# Exploring a nanobody interface on a DUF1579 protein

The target was a DUF1579 domain-containing protein from Planctomycetota, possibly one domain of a longer chain. The site lay across strands rich in aromatic side chains and the loops adjoining them.

Target sequence: MDPDKPDRSEGAITASGNAVLYRWSHGGKEHNGKMEFAGQPAALRASWVDTFHAAEGLTLHGFLQHGVMHLFGTYPAGNGVEWGWQIEVDTRDRESFGLRMFNVVPAEGPVPAVALLATR

Starting binder, a 115-residue nanobody: EVQLVESGGGLVQTGDSLRLSCAASGSISNVRFVAWFRQAPGKQRELVARVIGDDDPKYADFAKVRFTISRDTAKQTVYLQMSSLRPEDTAVYYCAVAGPPRVYWGQGTQVTVSS

Predicted structure:
């Protein structure tokens, strides 16, 4: 996935701003995801479910800065080792929101995985 | 779902060469991280070589001169060419691909290098 050429799709942000929902396609299949947010701008918690990426859900923690949520979580990568997953949710535009996700690989750091622009 | 199967390991002598193969079932065209790792007895699994997207490969220091990672996307296969093998290269070698917050590993192939 090229971070400079995001996929485009449809999405929504709840009225309270406590969740985003989005659709996307991969390999000809339709998928969808939801992120629910809680906590304070300096100490966010997010629950993320995505039918392709995170069907069993992933909990992330982070913060809100300048209209962009920065979230980080870990997932089991096998053999007792965890790798990182980083999400940026950019809600600064009134008619869309951006999702950027990174697979955080030990010793390599963030590797771009998802770039999505969802029209509200 | 991606399944990975490594092959090409075996028992060899110091100085020999081996080519490891990793065949993927299912598409890996959307996967940006492709790598070989190894794990010697009693040690943690360590990176040998990796490719991110279309970038040039990177290698662990012990592998820079002697090993070459390559990828054939048409065959959905990843390779590790190993030359000038040494006893300290003895390990189980694992192929890995990562994209979603999930890493797919093969079962591993044993490489044993005798003196």
């Amino acid at each position: 996935m090229d971070p400079d050429k995001p996929d485009r799709s449809e999405g929504a942000i709840t009225a309270s701003g406590n969740a985003v929902l989005y659709r996307w396609s991969h390999g000809g299949k339709e998928h969808n995801g939801k992120m629910e947010f809680a906590g304070q701008p300096a100490a966010l918690r997010a629950s993320w479910v995505d039918t392709f990426h995170a069907a069993e859900g992933l909990t992330l923690h982070g913060f809100l800065q300048h209209g962009v949520m920065h979230l980080f979580g870990t997932y089991p990568a096998g053999n007792g080792v965890e790798w990182g997953w980083q999400i940026e949710v950019d809600t600064r535009d009134r008619e869309s929101f951006g999702l950027r996700m990174f697979n955080v690989v030990p010793a390599e750091g963030p590797v771009p995985a998802v770039a999505l622009l969802a029209t509200r | 779902e991606v399944q990975l199967v490594e092959s090409g390991g075996g028992l060899v002598q110091t100085g020999d060469s081996l080519r490891l193969s990793c065949a993927a079932s299912g598409s890996i065209s959307n996967v940006r991280f492709v790598a070989w790792f190894r794990q010697a007895p009693g040690k943690q699994r360590e990176l040998v070589a990796r490719v991110i997207g279309d970038d040039d490969p990177k290698y662990a220091d012990f592998a820079k001169v002697r090993f070459t990672i390559s990828r054939d996307t048409a065959k959905q296969t990843v390779y590790l060419q190993m030359s000038s093998l040494r006893p300290e290269d003895t390990a189980v070698y694992y192929c890995a691909v990562a994209g979603p917050p999930r890493v797919y590993w093969g079962q591993g192939t044993q490489v044993t290098v005798s003196s």

Numbering is sequential along each chain rather than by an antibody scheme. All structures and all gains, losses and neutral effects described here were computed, not measured. Each round changed the reference, the best design up to that point, and was compared with it.

## Round 1: V103I

Binder V103, in CDR3, rested against target Y75, A77 and W83. With isoleucine there, the design was predicted to bind worse. No reliable pose emerged, though the snug aromatic surroundings may have left little room for another carbon.

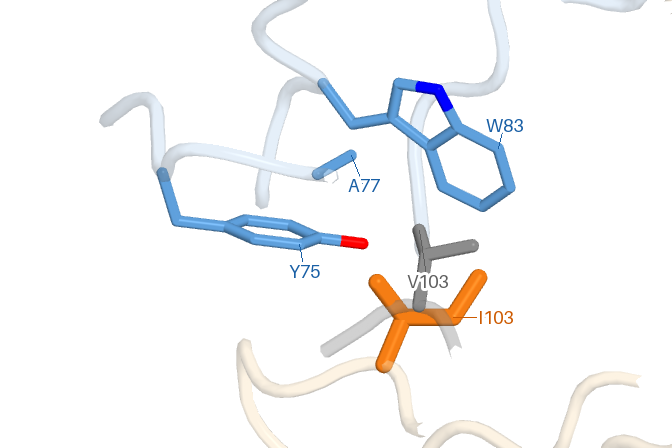
V103I beside target Y75, A77 and W83, with the old side chain gray, the new one orange and target residues blue. Here and below, any dashes link polar atoms that lie close in one sampled model; the text counts only contacts that most of the models share.

## Round 2: R32Y/P100Y

In CDR1, R32 touched target M1 and hydrogen-bonded to the backbone of target P112, while CDR3's P100 lay against target F52 and H53. Predicted affinity fell sharply. The variant could not be placed with confidence, and either tyrosine could have been responsible.

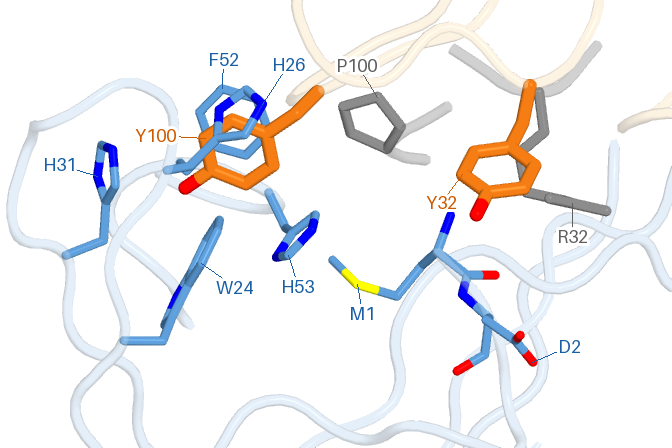
R32Y/P100Y laid onto the earlier pose, near target M1, H26, F52 and H53.

## Round 3: F33Y/K58R

F33 in CDR1 packed against target W83 and V105; K58 in CDR2 had no lasting contact. The pair was predicted to bind much better and became the reference.

Y33 kept the same partners and R58 remained off the interface, but the pose shifted. Binder P100 reached target W48 and Y75, and binder R32 moved its hydrogen bond to the target A113 backbone. Reseating may explain the gain, which cannot be assigned to either change alone.

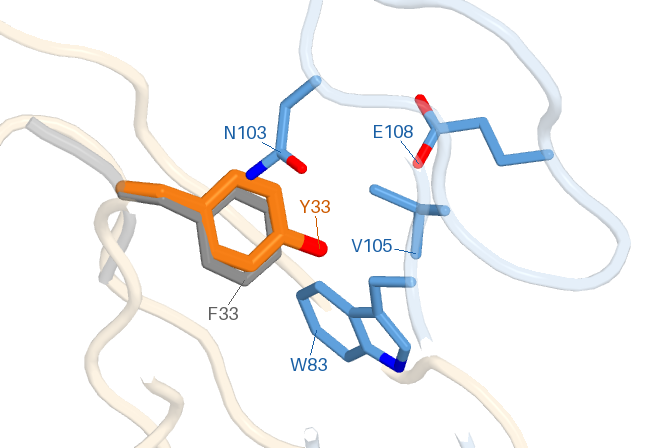
F33Y with the old binder laid onto the new pose, near target W83, N103, V105 and E108.

## Round 4: R50H

CDR2's R50 formed a salt bridge with target E108. Histidine brought a large decrease in predicted affinity and left the pose uncertain. Being shorter and mostly neutral, it probably could not replace that charge pair.

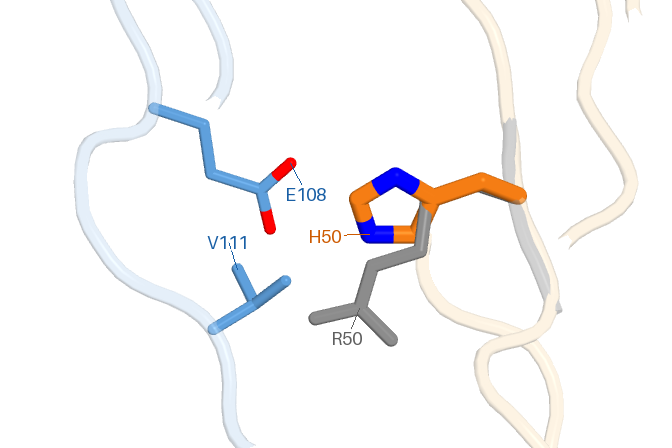
R50H laid onto the earlier pose, beside target E108 and V111.

## Round 5: R102F

R102 in CDR3 only grazed target Y75 and P76. The phenylalanine variant was predicted to bind worse. Its ring merely brushed target H53 and Y75, and a backbone hydrogen bond between binder V103 and target P76 disappeared. The loop apparently gave up an anchor for little new packing.

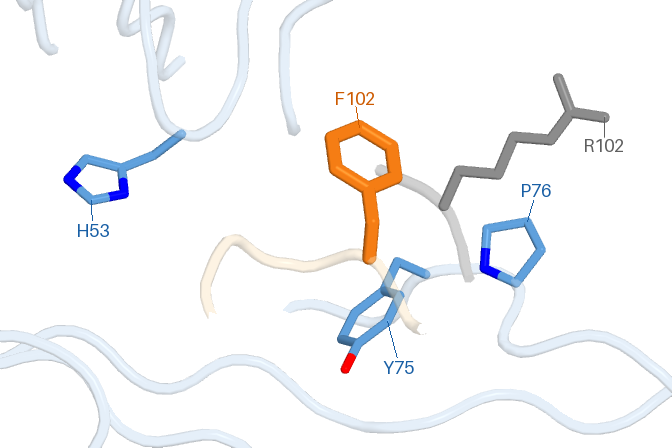
R102F near target H53, Y75 and P76.

## Round 6: P101A

In the reference, CDR3's P101 made only glancing contact with target H53, E56, Y75 and P76. Alanine increased predicted affinity greatly and was carried forward.

The pose shifted again, seating A101 among target W48, H53, Y75 and W85, with its backbone hydrogen-bonded to target H53 and N103. Removing the proline ring frees an amide NH and leaves just a methyl group, which probably let the loop settle into this aromatic pocket.

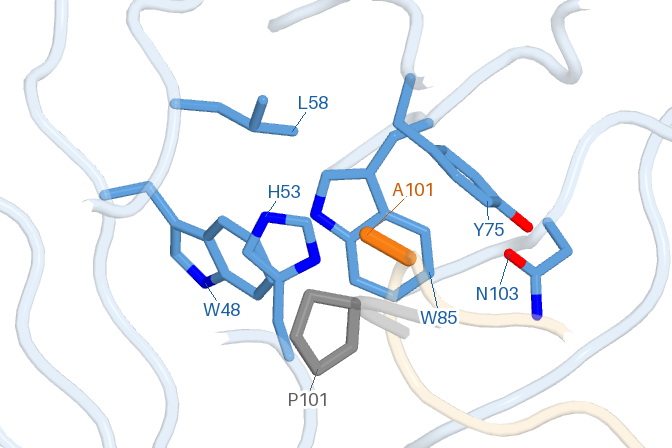
P101A with the old binder laid onto the new pose, among target W48, H53, Y75, W85 and N103.

## Round 7: Y33D/I52L

Y33 now covered target W83, V105 and V111, and CDR2's I52 also touched V111. Together the changes were predicted to bind far worse, with no dependable pose. A carboxylate on hydrophobic surface near target E108 is the likelier culprit, although it was not tested alone.

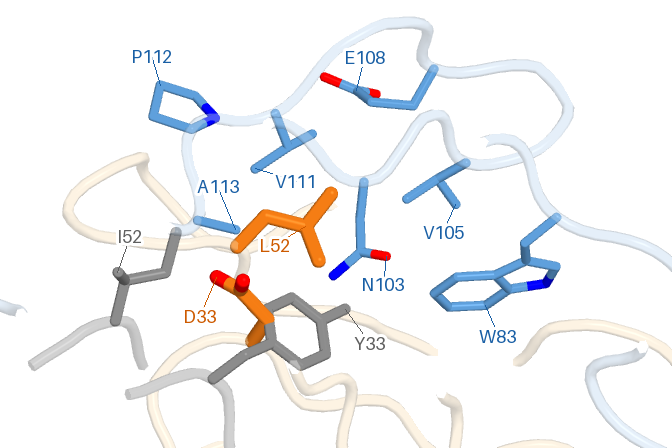
Y33D/I52L near target W83, V105, E108 and V111.

## Round 8: R58V/A98G

Binder R58 had no persistent partner, and A98 in CDR3 just skimmed target W83 and N103. Predicted affinity dropped steeply, and the binding geometry was unresolved. Such sparse contacts do not explain the loss, though glycine might have loosened the loop.

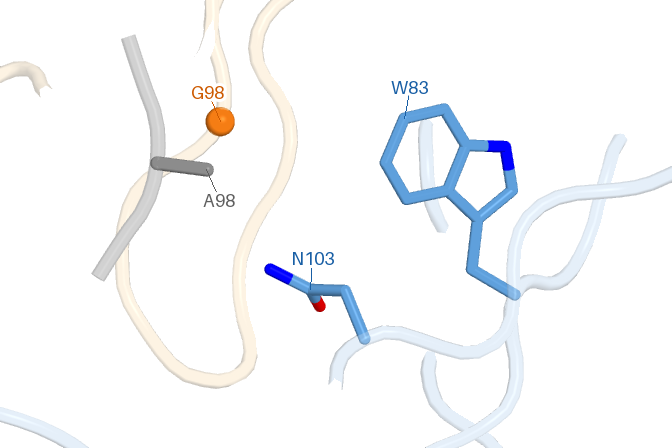
A98G beside target W83 and N103.

## Round 9: G53R/R102Y

G53 in CDR2 lay at the edge of target D7. Binder R102 by now packed against target F52 and H53 and hydrogen-bonded to their backbones. Predicted affinity decreased.

R53 reached target M1, and Y102 retained the packing without the hydrogen bonds, while CDR1 lost contacts with target H26, F52 and W83. As in round 5, an aromatic ring seemed a poor substitute for arginine, but G53R may have contributed.

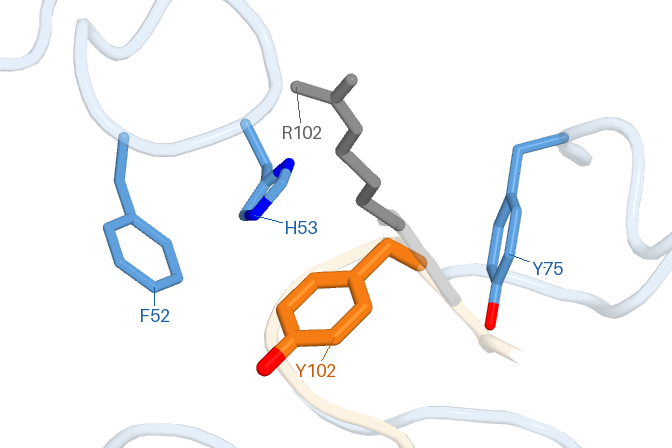
R102Y near target F52, H53 and Y75.

## Round 10: N30E/R50S

CDR1's N30 hydrogen-bonded to target H26, K29 and H31, and binder R50 paired with target E108. The variant was predicted to bind much worse and had no trustworthy pose. Both polar anchors were altered at once, so their costs cannot be separated.

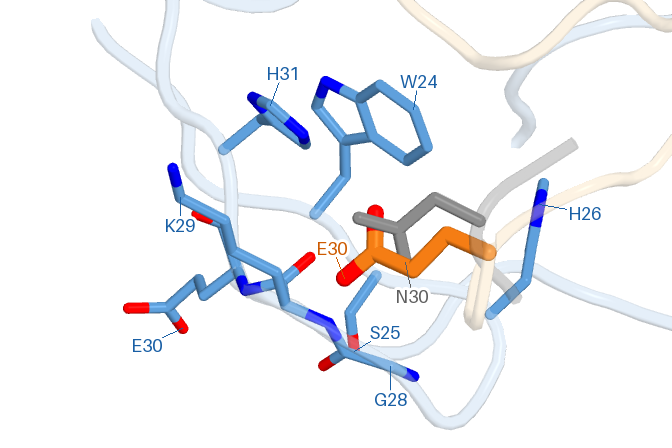
N30E laid onto the earlier pose, near target H26, G28, K29 and H31.

## Round 11: R32Y/I52D

Binder R32 lay against target H26 and formed a salt bridge with target D7; binder I52 rested on target V111. A large fall in predicted affinity followed.

Y32 hydrogen-bonded to target H26 and reached A113 and V114, but the salt bridge was gone, as was binder A101's bond to target N103. D52 put a charge against the target's hydrophobic V111. Either mismatch could have mattered.

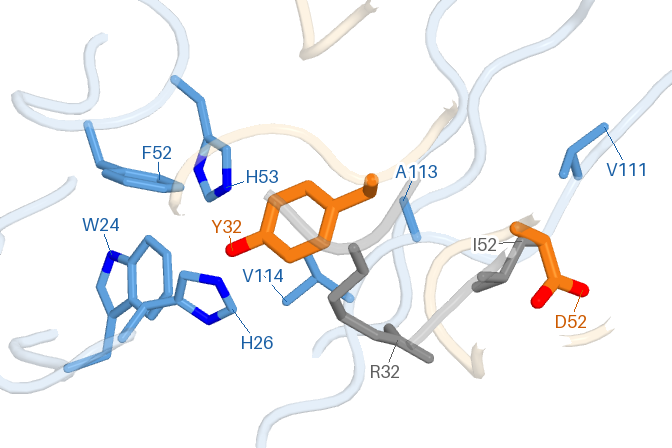
R32Y/I52D near target H26, V111, A113 and V114.

## Round 12: V34L/I52L

V34 in CDR1 made no steady contact with the target, while binder I52 touched target V111. This design was predicted to bind better and replaced the reference.

L52 spanned target V111 and P112, suggesting a better fit to that nonpolar patch. L34 stayed off the interface but may have helped internally. The result also points toward Y33D as the problem in round 7.

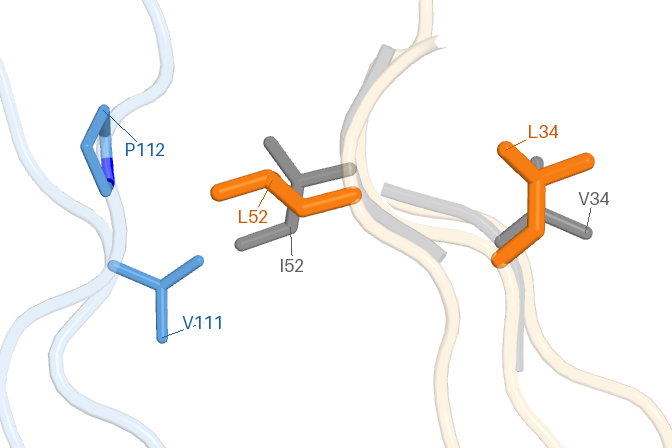
V34L/I52L, with target V111 and P112 drawn.

## Round 13: D55S

D55 in CDR2 had no regular target partner. Serine left predicted affinity essentially unchanged, and the reference stood. S55 hydrogen-bonded to the target P3 backbone, but binder R32 traded its salt bridge with target D7 for a backbone hydrogen bond, and binder D54 came close to that like-charged aspartate. These effects may have cancelled.

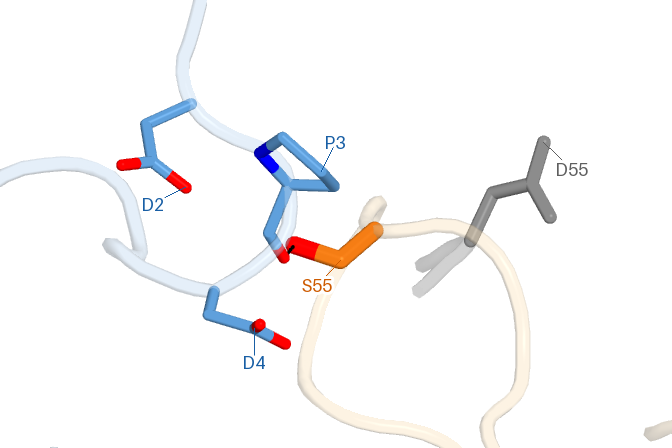
D55S beside target D2, P3 and D4.

## Round 14: Y33F/R50P

Binder Y33 packed against target V105 and V111 and hydrogen-bonded to target E108, also the salt-bridge partner of binder R50. Predicted affinity decreased greatly, and no convincing pose was found. Neither new side chain could bond to E108, and proline may also have distorted the binder's strand.

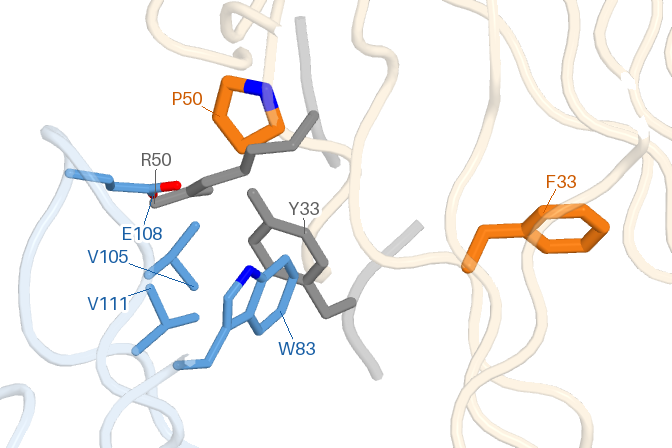
Y33F/R50P laid onto the earlier pose, near target V105, E108 and V111.

## Round 15: A101L

Binder A101 sat among target W48, H53, Y75 and W85, its backbone bonded to target H53 and N103. Leucine was predicted to bind far worse.

L101 reached target A54 and L58 but lost those hydrogen bonds. The pose shifted, and binder N30 let go of target W24 and H26. The extra bulk probably kept the loop from seating properly.

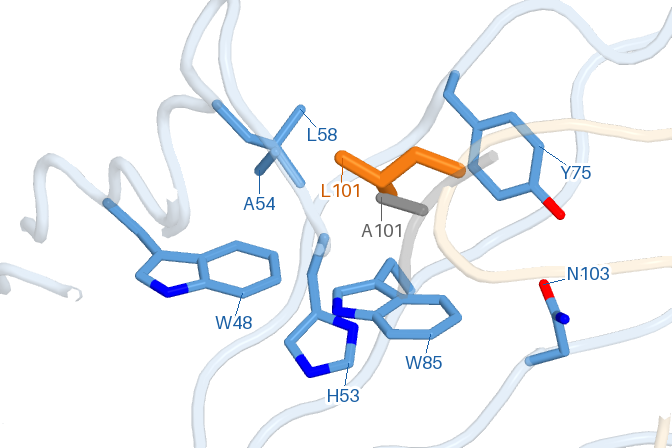
A101L among target W48, H53, A54, L58, Y75 and W85.

## Round 16: L52F/G99S

Binder L52 covered target V111 and P112, and the backbone of CDR3's G99 hydrogen-bonded to target N103. The pair lowered predicted affinity substantially.

F52 and S99 preserved those contacts, yet binder N30 lost its hold on target W24 and H26. Added bulk at either position may have been felt across the interface; the local contacts offer no explanation.

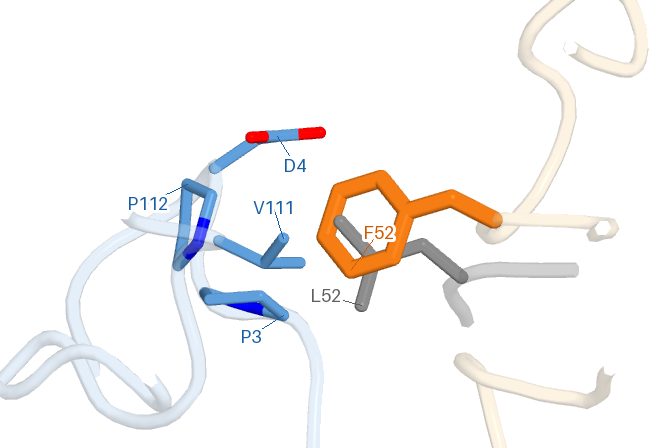
L52F near target V111 and P112.

## Round 17: D55W/A101Q

Binder D55 was free of steady contacts, whereas A101 occupied the target's aromatic pocket. The variant was predicted to bind considerably worse.

W55 leaned on target P3. Q101 kept target Y75, W85 and N103 but lost W48 and H53, and binder N30 again parted from target W24 and H26. The resemblance to A101L suggests crowding, without clearing D55W.

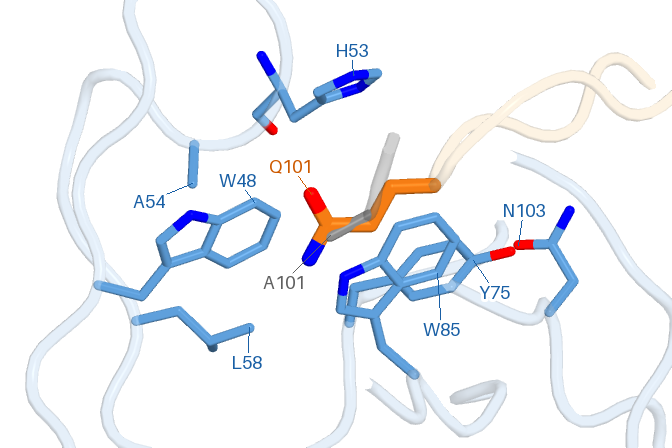
A101Q among target W48, H53, Y75, W85 and N103.

## Round 18: R50K/P100Y

Binder R50 paired with target E108, and binder P100 nestled among target W24, W48, F52, W85 and V114. Predicted affinity fell a long way, leaving no credible pose. Lysine kept the charge, so tyrosine crowding is a plausible cause, but arginine's reach and geometry may also have mattered.

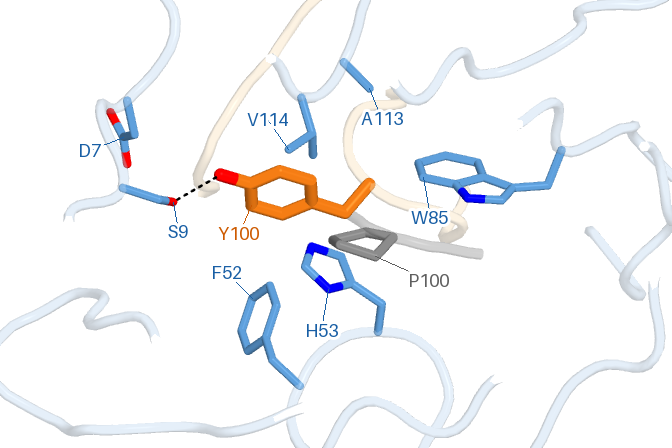
P100Y near target F52, H53, W85 and V114.

## Round 19: P100L/V103F

Binder P100 lay in that same aromatic cluster, and V103 against target Y75, A77 and W83. With both enlarged, the design was predicted to bind much worse. Its placement was uncertain, but overfilling would fit the earlier results at both positions.

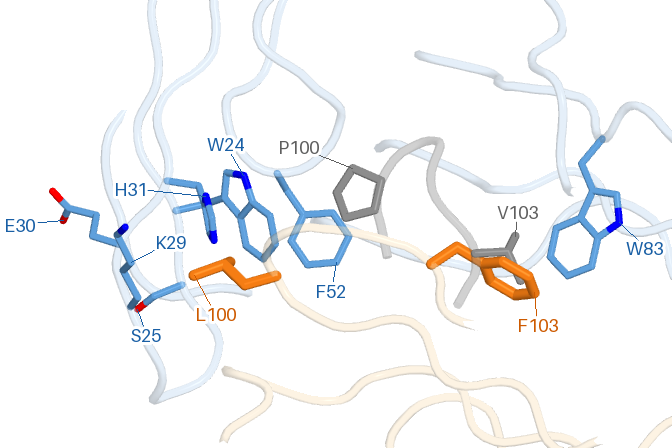
P100L/V103F laid onto the earlier pose, near target W24, F52 and W83.

## The resulting design

The best design was the round 12 reference, carrying F33Y/V34L/I52L/K58R/P101A. It was predicted to bind far better than the start, with a confidently modelled interface.

Its sequence: EVQLVESGGGLVQTGDSLRLSCAASGSISNVRYLAWFRQAPGKQRELVARVLGDDDPRYADFAKVRFTISRDTAKQTVYLQMSSLRPEDTAVYYCAVAGPARVYWGQGTQVTVSS

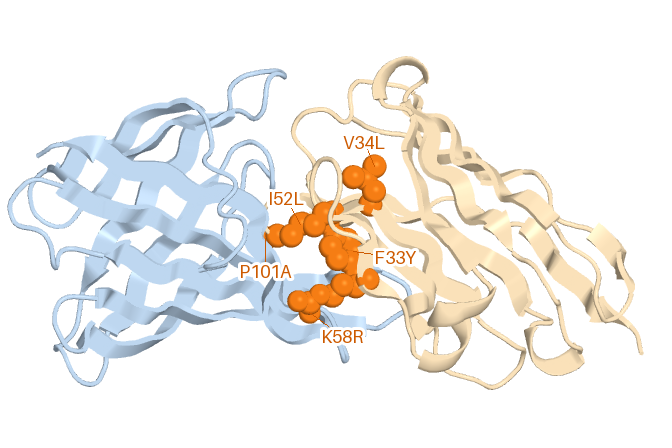
The final complex, with the target pale blue, the binder pale orange and side chains that differ from the start as orange spheres.

## What this target wants

The predictions favored a compact CDR3 seated among the target's aromatic rings. Alanine at binder position 101 was the clearest case, fitting between target W48, H53, Y75 and W85 while its backbone bonded to H53 and N103. Around it, they favored keeping G99, P100 and V103 small, though only V103 was changed alone, and arginine at 102 against target F52 and H53.

At the edges, the favored binder had polar anchors: N30 for the target's H26 loop, R32 for target D7, and R50 with Y33 for target E108. Y33 and L52 also covered the target's nonpolar V105, V111 and P112. Binder framework residues F37, R45 and W105 met target W83, N79 and A77, respectively, but were never varied.

The predictions argued against extra bulk at binder positions 99 to 101 and 103, aromatics at 32 or 102, acidic side chains at 33 or 52, and replacing R50. Much of that evidence came from paired changes, so the warnings best supported by single changes concern positions 50, 101, 102 and 103.